# An antibody Fv against a DUF1508 domain-containing protein

The target is a DUF1508 domain-containing protein, or possibly one domain of it. Its site spans several strands and the adjoining loops, and is rich in aromatic side chains.

Target sequence: MSSRKYTIKTWYSYNVFGADEHYCVGLYRDGKHINTWSYSTFLSSSLAHRRAEKRIAALRHTYDATVE

Starting Fv: VH: EVKLLESGPGLVQPSQTLSLTCTVSGFSLTSYGVSWVRQPPGKGLEWIAAINFAGGERYNSALKSRLSINRDTSKSQVFLKMNSLQTEDTAIYFCTRGTPDNPLDYWGPGTMVTVSS VL: DIQMTQSPPSLSASLGDKVTITCQASQDIHAALAWYQQKPGKAPRQLIRYASILNLGTPSRFSGSGSGRDFSFSISNVASEDIASYYCLQYYNSETFGAGTKLEIK

In silico complex, binder last:
């Protein structure tokens, strides 16, 4: 049994370079940040969420990660 | 090759208006945003303003009333204007590019602006 | 507005040491933190984005960690070329630099 635990968090980012907010997917191992992917909502919020869900599904498969 | 280059007046007097130009190459202003960051001599970095890939403008809230940022994408130039200069505005002014995932990844060499009578 | 509290303001190390610099955000910024190195008389250079992801060309002895409000940056095996000031930047909403940390080698 692995002692490593992978979790996934999502949030919106409002940084100055986005034309609109970005929907972000973060991967964590034992509470420590590993990587983040962001998806622009500028043209379509539903598309950004679909892309994020595809990322989440891949992470769940690869790491047996749980969504928070 | 990504490059940014600042140009400006060097010396200005108090109460005057600063005009700075950032000329970029190796990337399109329709794909990347640009920020202005300043550094007073011997002090830290301070973000001033940004213009995103779509032309959206953002300003440091403490300076916003004195600032204007715009661009000419066909000339690959970004412009910063700062009104009502004071001696405390003396600093090196940098332009730097960014995206939401990678802020301020390439920087110009900076241009010194001295505000003095 | 988001404030960034960076510590320490200055740091002295011997060659080969490990040093750690911290930044604390006034609110949750998730992982939207970058680290910059500025050598005297030069423009800043980005070392790390998203708290922990090294830029291309950043030596592996540099590392970053943290999320939420508390972040750290470490240099293992400090070398003479690491003499510089180091800044954190939050980019979750607007942009805010930490006050900086000046690293000297004794």
């Amino acid at each position: 049994m692995s002692s490593r635990k992978y979790t996934i968090k999502t949030w919106y980012s409002y940084n100055v370079f986005g034309a609109d907010e970005h929907y972000c997917v973060g991967l964590y191992r034992d509470g420590k940040h590993i990587n983040t992917w962001s998806y622009s909502t500028f043209l379509s919020s539903s598309l950004a969420h679909r892309r994020a869900e595809k990322r989440i599904a891949a992470l769940r498969h690869t790491y047996d990660a749980t969504v928070e | 090759e990504v490059k940014l280059l600042e140009s400006g007046p060097g010396l200005v007097q108090p109460s005057q208006t600063l005009s700075l130009t950032c000329t970029v190459s190796g990337f399109s202003l329709t794909s990347y945003g640009v920020s202005w960051v300043r550094q007073p001599p011997g002090k830290g970095l301070e973000w001033i303003a940004a213009i995103n890939f779509a032309g959206g403008e953002r300003y440091n809230s403490a300076l916003k009333s004195r600032l204007s940022i715009n661009r000419d994408t066909s000339k690959s130039q970004v412009f910063l204007k700062m009104n009502s200069l004071q001696t405390e505005d003396t600093a090196i002014y940098f332009c730097t590019r960014g995206t939401p995932d990678n802020p301020l990844d390439y920087w110009g060499p900076g241009t010194m602006v001295t505000v003095s009578s | 507005d988001i404030q960034m509290t960076q510590s320490p303001p200055s740091l002295s190390a011997s060659l080969g040491d490990k040093v750690t610099i911290t930044c604390q955000a006034s609110q949750d910024i998730h992982a939207a933190l970058a680290w910059y190195q500025q050598k005297p008389g030069k423009a800043p250079r980005q070392l790390i984005r998203y708290a922990s992801i090294l830029n291309l060309g950043t030596p592996s002895r540099f590392s970053g960690s943290g999320s939420g409000r508390d972040f750290s940056f470490s240099i293992s095996n400090v070398a003479s070329e690491d003499i510089a000031s180091y800044y954190c930047l939050q980019y979750y909403n607007s942009e805010t630099f930490g006050a900086g940390t000046k690293l000297e080698i004794k």

Binder residues carry a VH or VL label, and unlabelled residues belong to the target. Numbering is sequential along each chain and follows no antibody scheme. All structures here are computed, so every effect on binding is a prediction rather than a measurement.

## The target loop around Phe17

Round 1. If the binder undergoes VH Pro100Ile and VL Tyr92Pro, its complex is predicted to form less readily. VH Ile100 keeps a backbone hydrogen bond to Asn15 and packing on His22. VL Tyr92 pairs its backbone with Tyr14 and Asn15, whereas proline only grazes them. Proline has no amide hydrogen to donate, which may contribute to the loss.

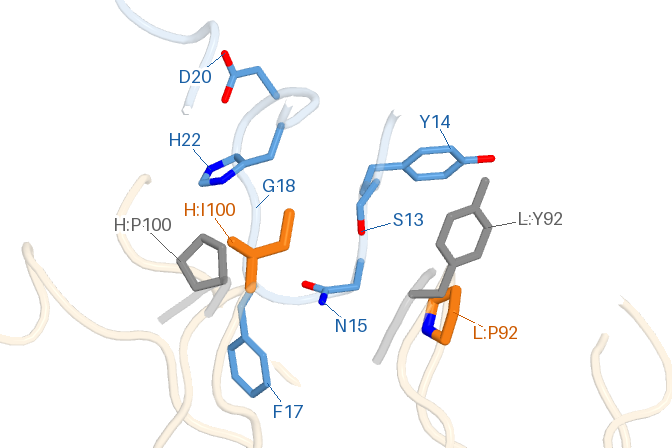
VH Pro100Ile and VL Tyr92Pro near Tyr14, Asn15 and His22, with old side chains gray, new ones orange and target residues blue. Dashes in these pictures mark polar contacts in a single prediction; some don't hold up in repeat predictions, and the text doesn't count them.

Round 2. The binder with VH Asn52Asp and VL Tyr92Phe underperforms the working design, still the starting Fv, in the prediction. Both positions lose a hydrogen bond to the target backbone, at Gly18 and Tyr12 respectively, although VL Phe92 keeps the backbone pairing. Each substitution removes a side-chain donor, and either could be responsible.

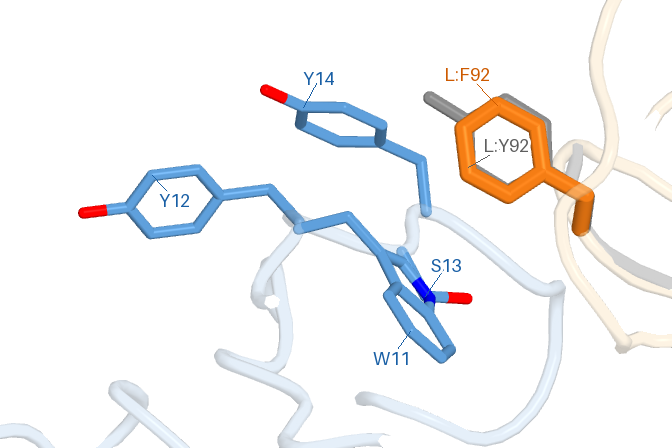
VL Tyr92Phe beside Trp11, Tyr12, Ser13 and Tyr14.

Round 3. Placing VH Gly33Asn and VH Asn52Tyr in the binding region strongly disfavors predicted binding. Both original residues lie by Phe17, so larger ones may crowd it, but the variant has no reliable pose to confirm this.

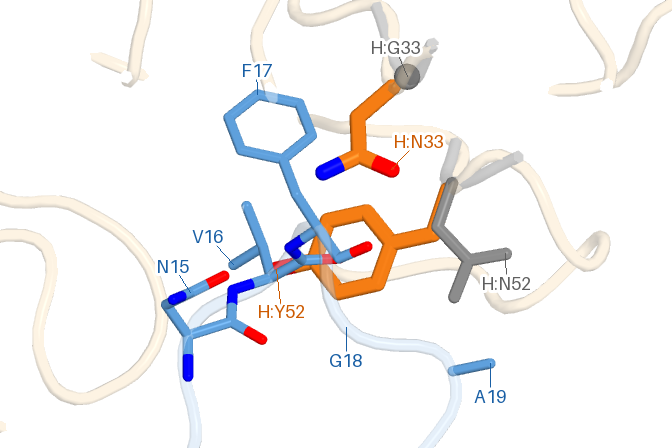
VH Asn52Tyr and VH Gly33Asn laid onto the earlier pose, near Val16, Phe17 and Gly18.

## CDR-L2 and the CDR3 loops

Round 4. With VH Ala54Lys, VH Gly98Asn and VL Ser52Thr, interaction is expected to be heavily disfavored. Each adds contact: the lysine with Phe42, the asparagine with Phe17, and the threonine with the Ile34 backbone. However, VH Asn52 loses its bond to Gly18, VH Phe53 leaves Ala19, and VH Leu104 leaves Phe17. The local gains seem to cost the wider fit around this loop.

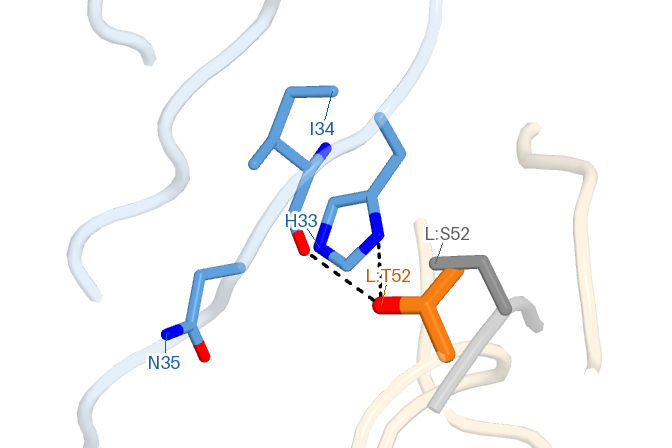
VL Ser52Thr beside His33, Ile34 and Asn35.

Round 5. The VL Ile53Phe and VL Tyr92Trp variant, set against the working design, is a much weaker binder in the model. The original residues rest on Asn35 and on Ser13 and Tyr14, respectively. Bulkier rings may not fit, though the variant's placement is too uncertain to tell.

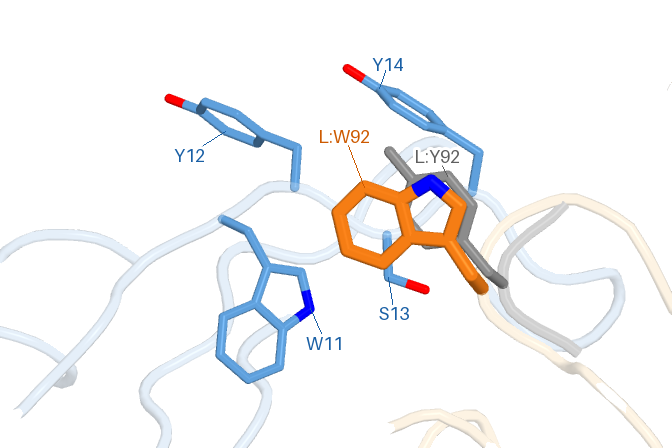
VL Tyr92Trp with the target stretch from Trp11 to Tyr14.

Round 6. Here's the takeaway for VH Pro100Ile, VL Ser52Asn and VL Tyr91Phe: predicted binding improves, and all three are carried forward. VH Ile100 keeps proline's contacts and extends its branched side chain to Ser38 and Ser40. VL Asn52 retains the hydrogen bond to His33, packs against it and also bonds to the Ile34 backbone. The VL Phe91 backbone bonds to Asn15, and VL Tyr50 gains a bond to Ser38. No substitution earns sole credit, and the same isoleucine appears in the losing pair of round 1.

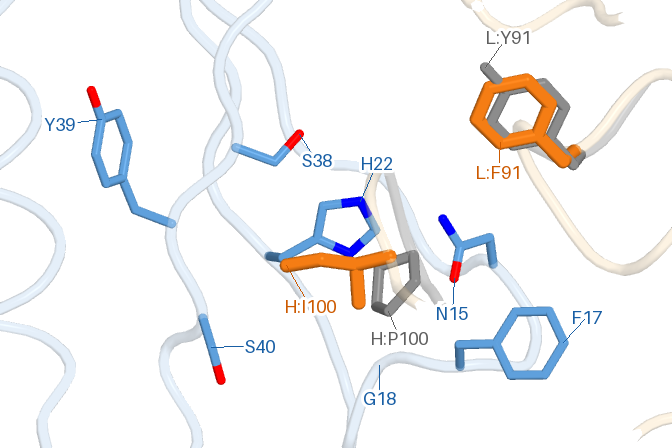
VH Pro100Ile and VL Tyr91Phe among Asn15, Phe17, His22, Ser38 and Ser40.

Round 7. If the binder takes VH Asn102Arg and VH Pro103Thr, the complex is predicted to form more readily. Both join the working design. The old proline only brushes Phe17, and neither new residue holds a steady contact in this model. Elsewhere, VH Phe53 packs against Ala19, and VH Arg58 trades bonds to the Gly18 and Ala19 backbones for a salt bridge with Asp20. An indirect effect through CDR-H3 shape is possible, but the contacts do not settle it.

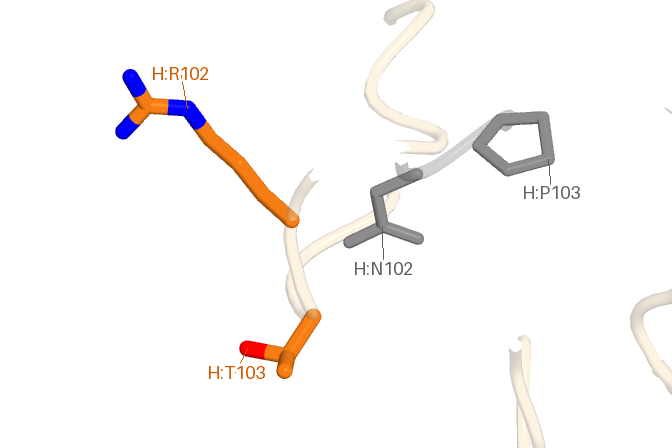
VH Pro103Thr and VH Asn102Arg, with the old binder laid onto the new pose and no target residue near enough to draw.

## The flanks at Phe42 and His33

Round 8. The binder with VH Ala54Val, VH Ile100Gln and VL Ala31Gln is computed to fall far short of the working design. The valine adds Ala19 packing, and VL Gln31 reaches Trp11 and Tyr28. VH Gln100 gives up isoleucine's packing on Phe17, while VH Phe53 leaves Phe42 and the Asp20 salt bridge disappears. A polar amide may suit the Phe17 ring less well than a hydrocarbon does.

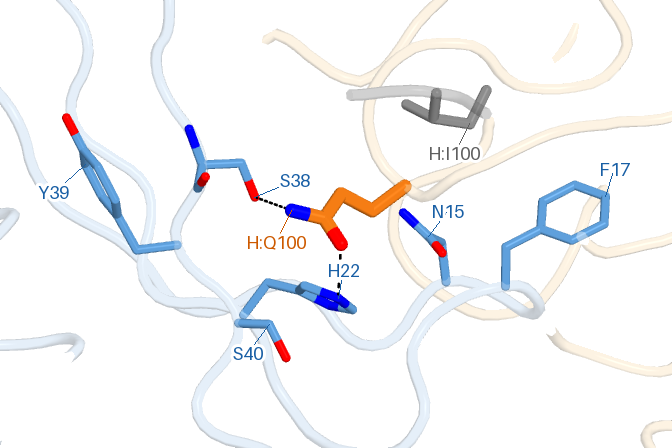
VH Ile100Gln near Asn15, Phe17 and His22.

Round 9. Introducing VH Phe53Leu, VH Gly98Ser and VL Asn52Tyr into the binding region sharply disfavors modelled binding. This removes a ring that covers Ala19 and Phe42, a glycine next to Phe17, and an amide bonded to His33 and Ile34. Without a dependable pose, the cause stays open.

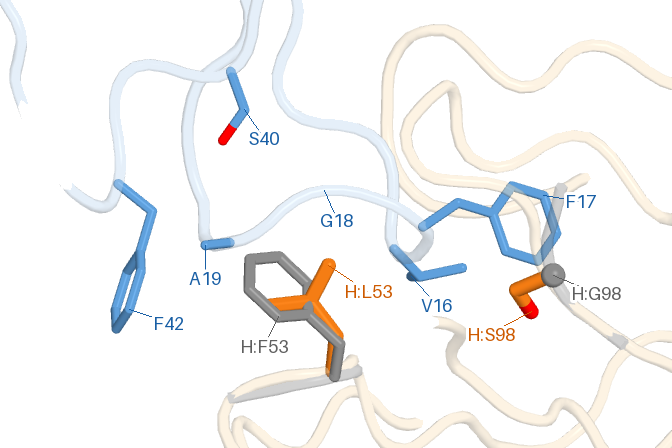
VH Phe53Leu and VH Gly98Ser laid onto the earlier pose, near Phe17, Ala19 and Phe42.

## CDR-L1 and the Trp11 strand

Round 10. With VL Ala32Glu and VL Ser94Thr, interaction is expected to be favored, and both are kept. VL Ala32 makes no lasting contact, whereas the longer glutamate hydrogen-bonds to Trp11 and Ser13, whose side chains offer donors suited to a carboxylate. VL Thr94 exchanges a backbone bond with Tyr14 for packing on Val16. The Asp20 salt bridge is lost, so it appears dispensable.

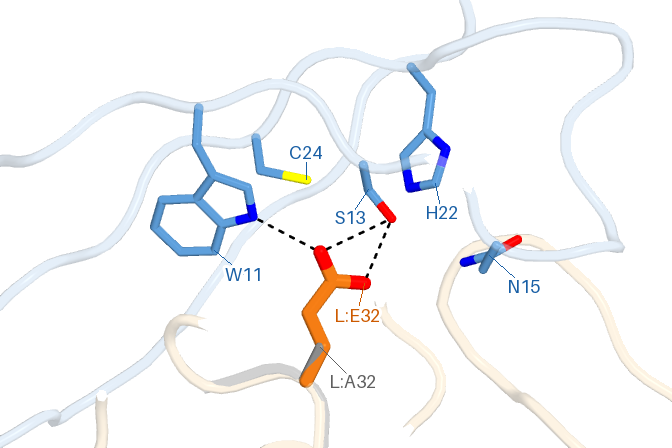
VL Ala32Glu near Trp11, Ser13 and Asn15.

Round 11. Set against the working design, the VH Thr99Tyr and VL His30Val variant is a far weaker predicted binder. The tyrosine only skims Phe17, as threonine does, and the valine keeps Trp11 while adding Lys9. Tyr14 loses its bond from VH Arg58 and its packing with VL Tyr92, but these changes hardly explain so large a drop.

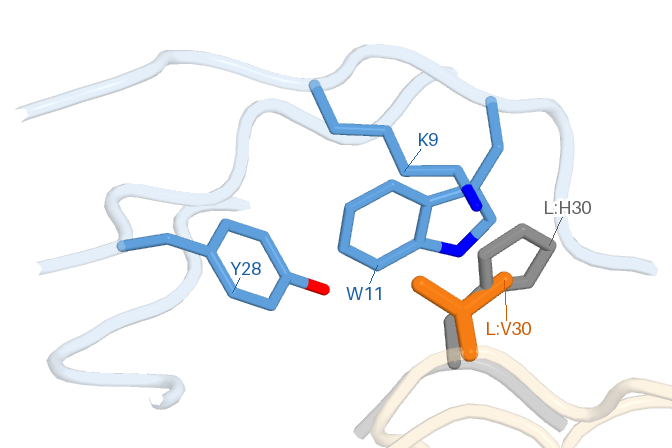
VL His30Val beside Lys9, Trp11 and Tyr28.

## The surface around Tyr14 and its neighboring strands

Round 12. The takeaway for VH Leu104Gln, VL Phe91Ser and VL Tyr92Leu is that predicted binding deteriorates. VH Gln104 drops leucine's packing on Phe17. VL Ser91 gains a backbone bond to Ser13, but VL Leu92 loses Tyr14 packing and the backbone pairing with Asn15. Reduced nonpolar cover over the two target rings is a plausible cause.

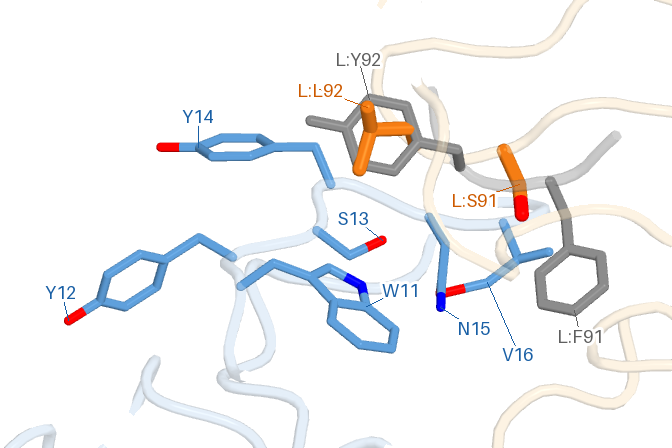
VL Tyr92Leu and VL Phe91Ser along Ser13, Tyr14 and Asn15.

Round 13. If the binder undergoes VH Ile100Asp and VL Asn52Thr, the complex is predicted to form much less readily. The isoleucine lies against Phe17, His22, Ser38, Tyr39 and Ser40, while aspartate makes only glancing contacts, perhaps because burying its charge is costly. VL Thr52 keeps the His33 bond but loses the one to Ile34.

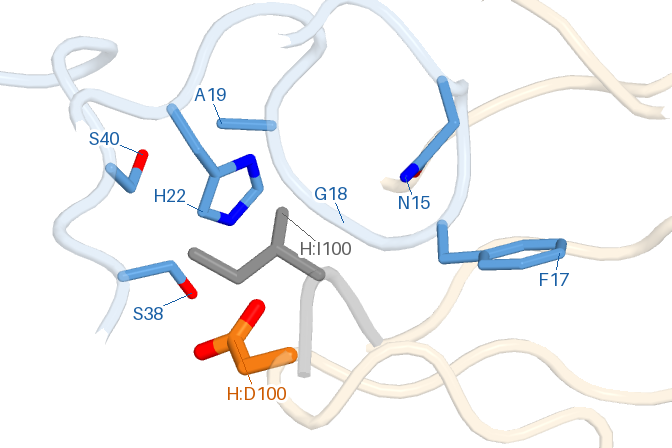
VH Ile100Asp near Phe17, His22, Ser38 and Ser40.

Round 14. The binder with VL Ala31Gln and VL Asn52Pro is predicted to underperform the working design by a wide margin. Both original residues touch His33, and proline cannot reproduce asparagine's side-chain hydrogen bonds. That explanation is tentative, since no trustworthy pose emerges.

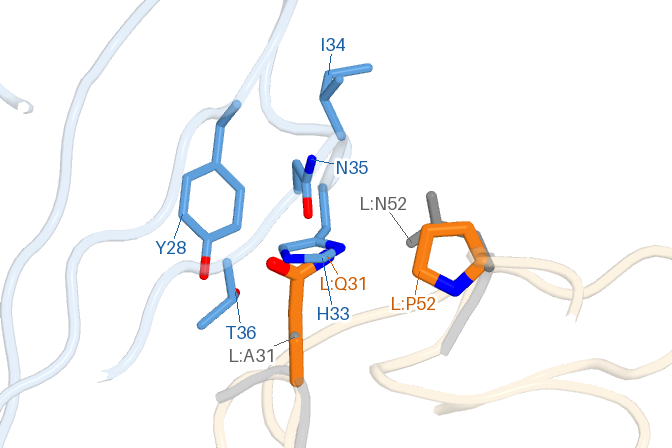
VL Ala31Gln and VL Asn52Pro laid onto the earlier pose, near Tyr28, His33 and Ile34.

Round 15. Within the binding region, VH Gly98Asp and VL Asn93Tyr disfavor computed binding. The tyrosine packs against Tyr14 as asparagine does. The aspartate presses on Phe17, which glycine scarcely reaches, and VH Ile100 loses its Asn15 bond and Ser38 packing. Added bulk and charge may displace CDR-H3.

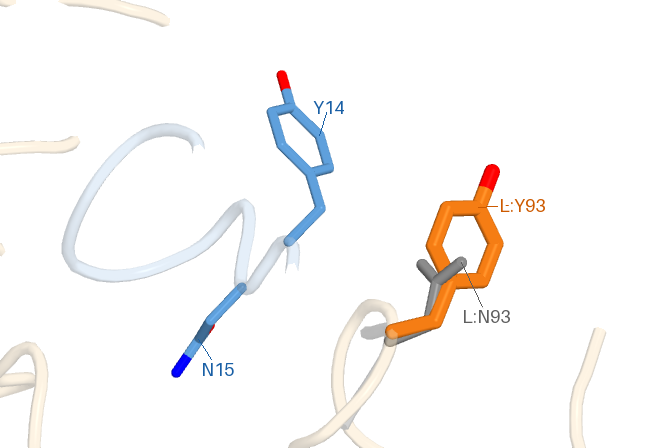
VL Asn93Tyr beside Tyr14 and Asn15.

Round 16. With VH Gly98Leu, VL Tyr92Leu and VL Asn93Arg, interaction is expected to be strongly disfavored. The pose shifts, and VH Leu98 finds no stable contact. VL Leu92 again loses Tyr14 packing and the Asn15 pairing, and VL Arg93 only grazes Tyr14. VH Ala50 and VH Asn52 come away from Val16 and Phe17, suggesting a looser fit along the whole loop.

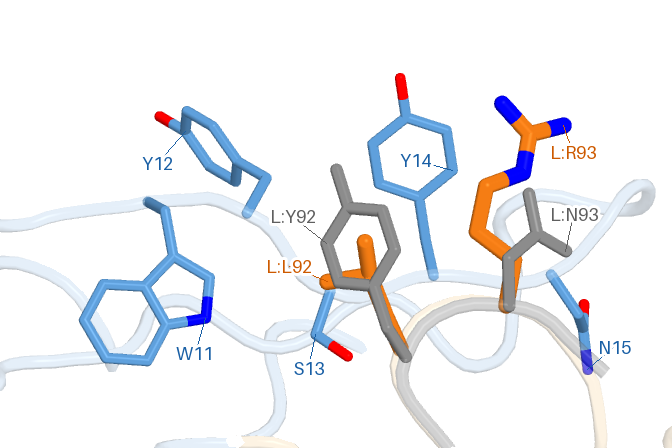
VL Tyr92Leu and VL Asn93Arg with the target stretch from Trp11 to Asn15.

## The whole interface

The best design is the one from round 10. It carries VH Pro100Ile, Asn102Arg and Pro103Thr, with VL Ala32Glu, Ser52Asn, Tyr91Phe and Ser94Thr. It is predicted to bind far better than the starting Fv, and its interface is modelled with confidence.

Final Fv: VH: EVKLLESGPGLVQPSQTLSLTCTVSGFSLTSYGVSWVRQPPGKGLEWIAAINFAGGERYNSALKSRLSINRDTSKSQVFLKMNSLQTEDTAIYFCTRGTIDRTLDYWGPGTMVTVSS VL: DIQMTQSPPSLSASLGDKVTITCQASQDIHAELAWYQQKPGKAPRQLIRYANILNLGTPSRFSGSGSGRDFSFSISNVASEDIASYYCLQFYNTETFGAGTKLEIK

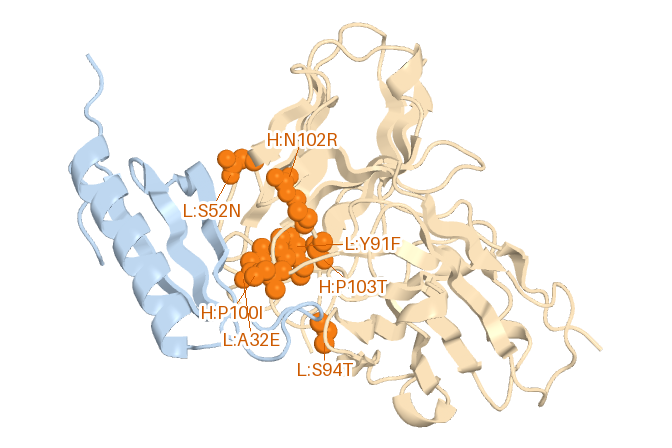
The final complex, with the target pale blue, the binder pale orange and side chains that differ from the start as orange spheres.

The predictions favor a binder that encloses the Tyr14 to Ala19 loop with mostly nonpolar surfaces. Aliphatic VH Ile100 and VH Leu104 meet Phe17, aromatic VH Phe53 covers Ala19 and Phe42, and VH Trp47, VH Ala50 and VL Thr94 surround Val16. VL Tyr92 supplies both ring packing and backbone pairing. Along the strands, the models favor hydrogen-bonding side chains: VL Glu32 for Trp11 and Ser13, VL Asn52 for His33 and Ile34, and VL Tyr50 for Ser38.

The predictions argue against replacing VL Tyr92, enlarging VH Gly98, putting polar residues at VH 100 or VH 104, and giving up the asparagine at position 52 of either chain. Every substitution is tested alongside others, so these preferences are inferred from combinations. Added contacts repeatedly fail to raise predicted binding when the existing fit around Tyr14 and Phe17 is disturbed.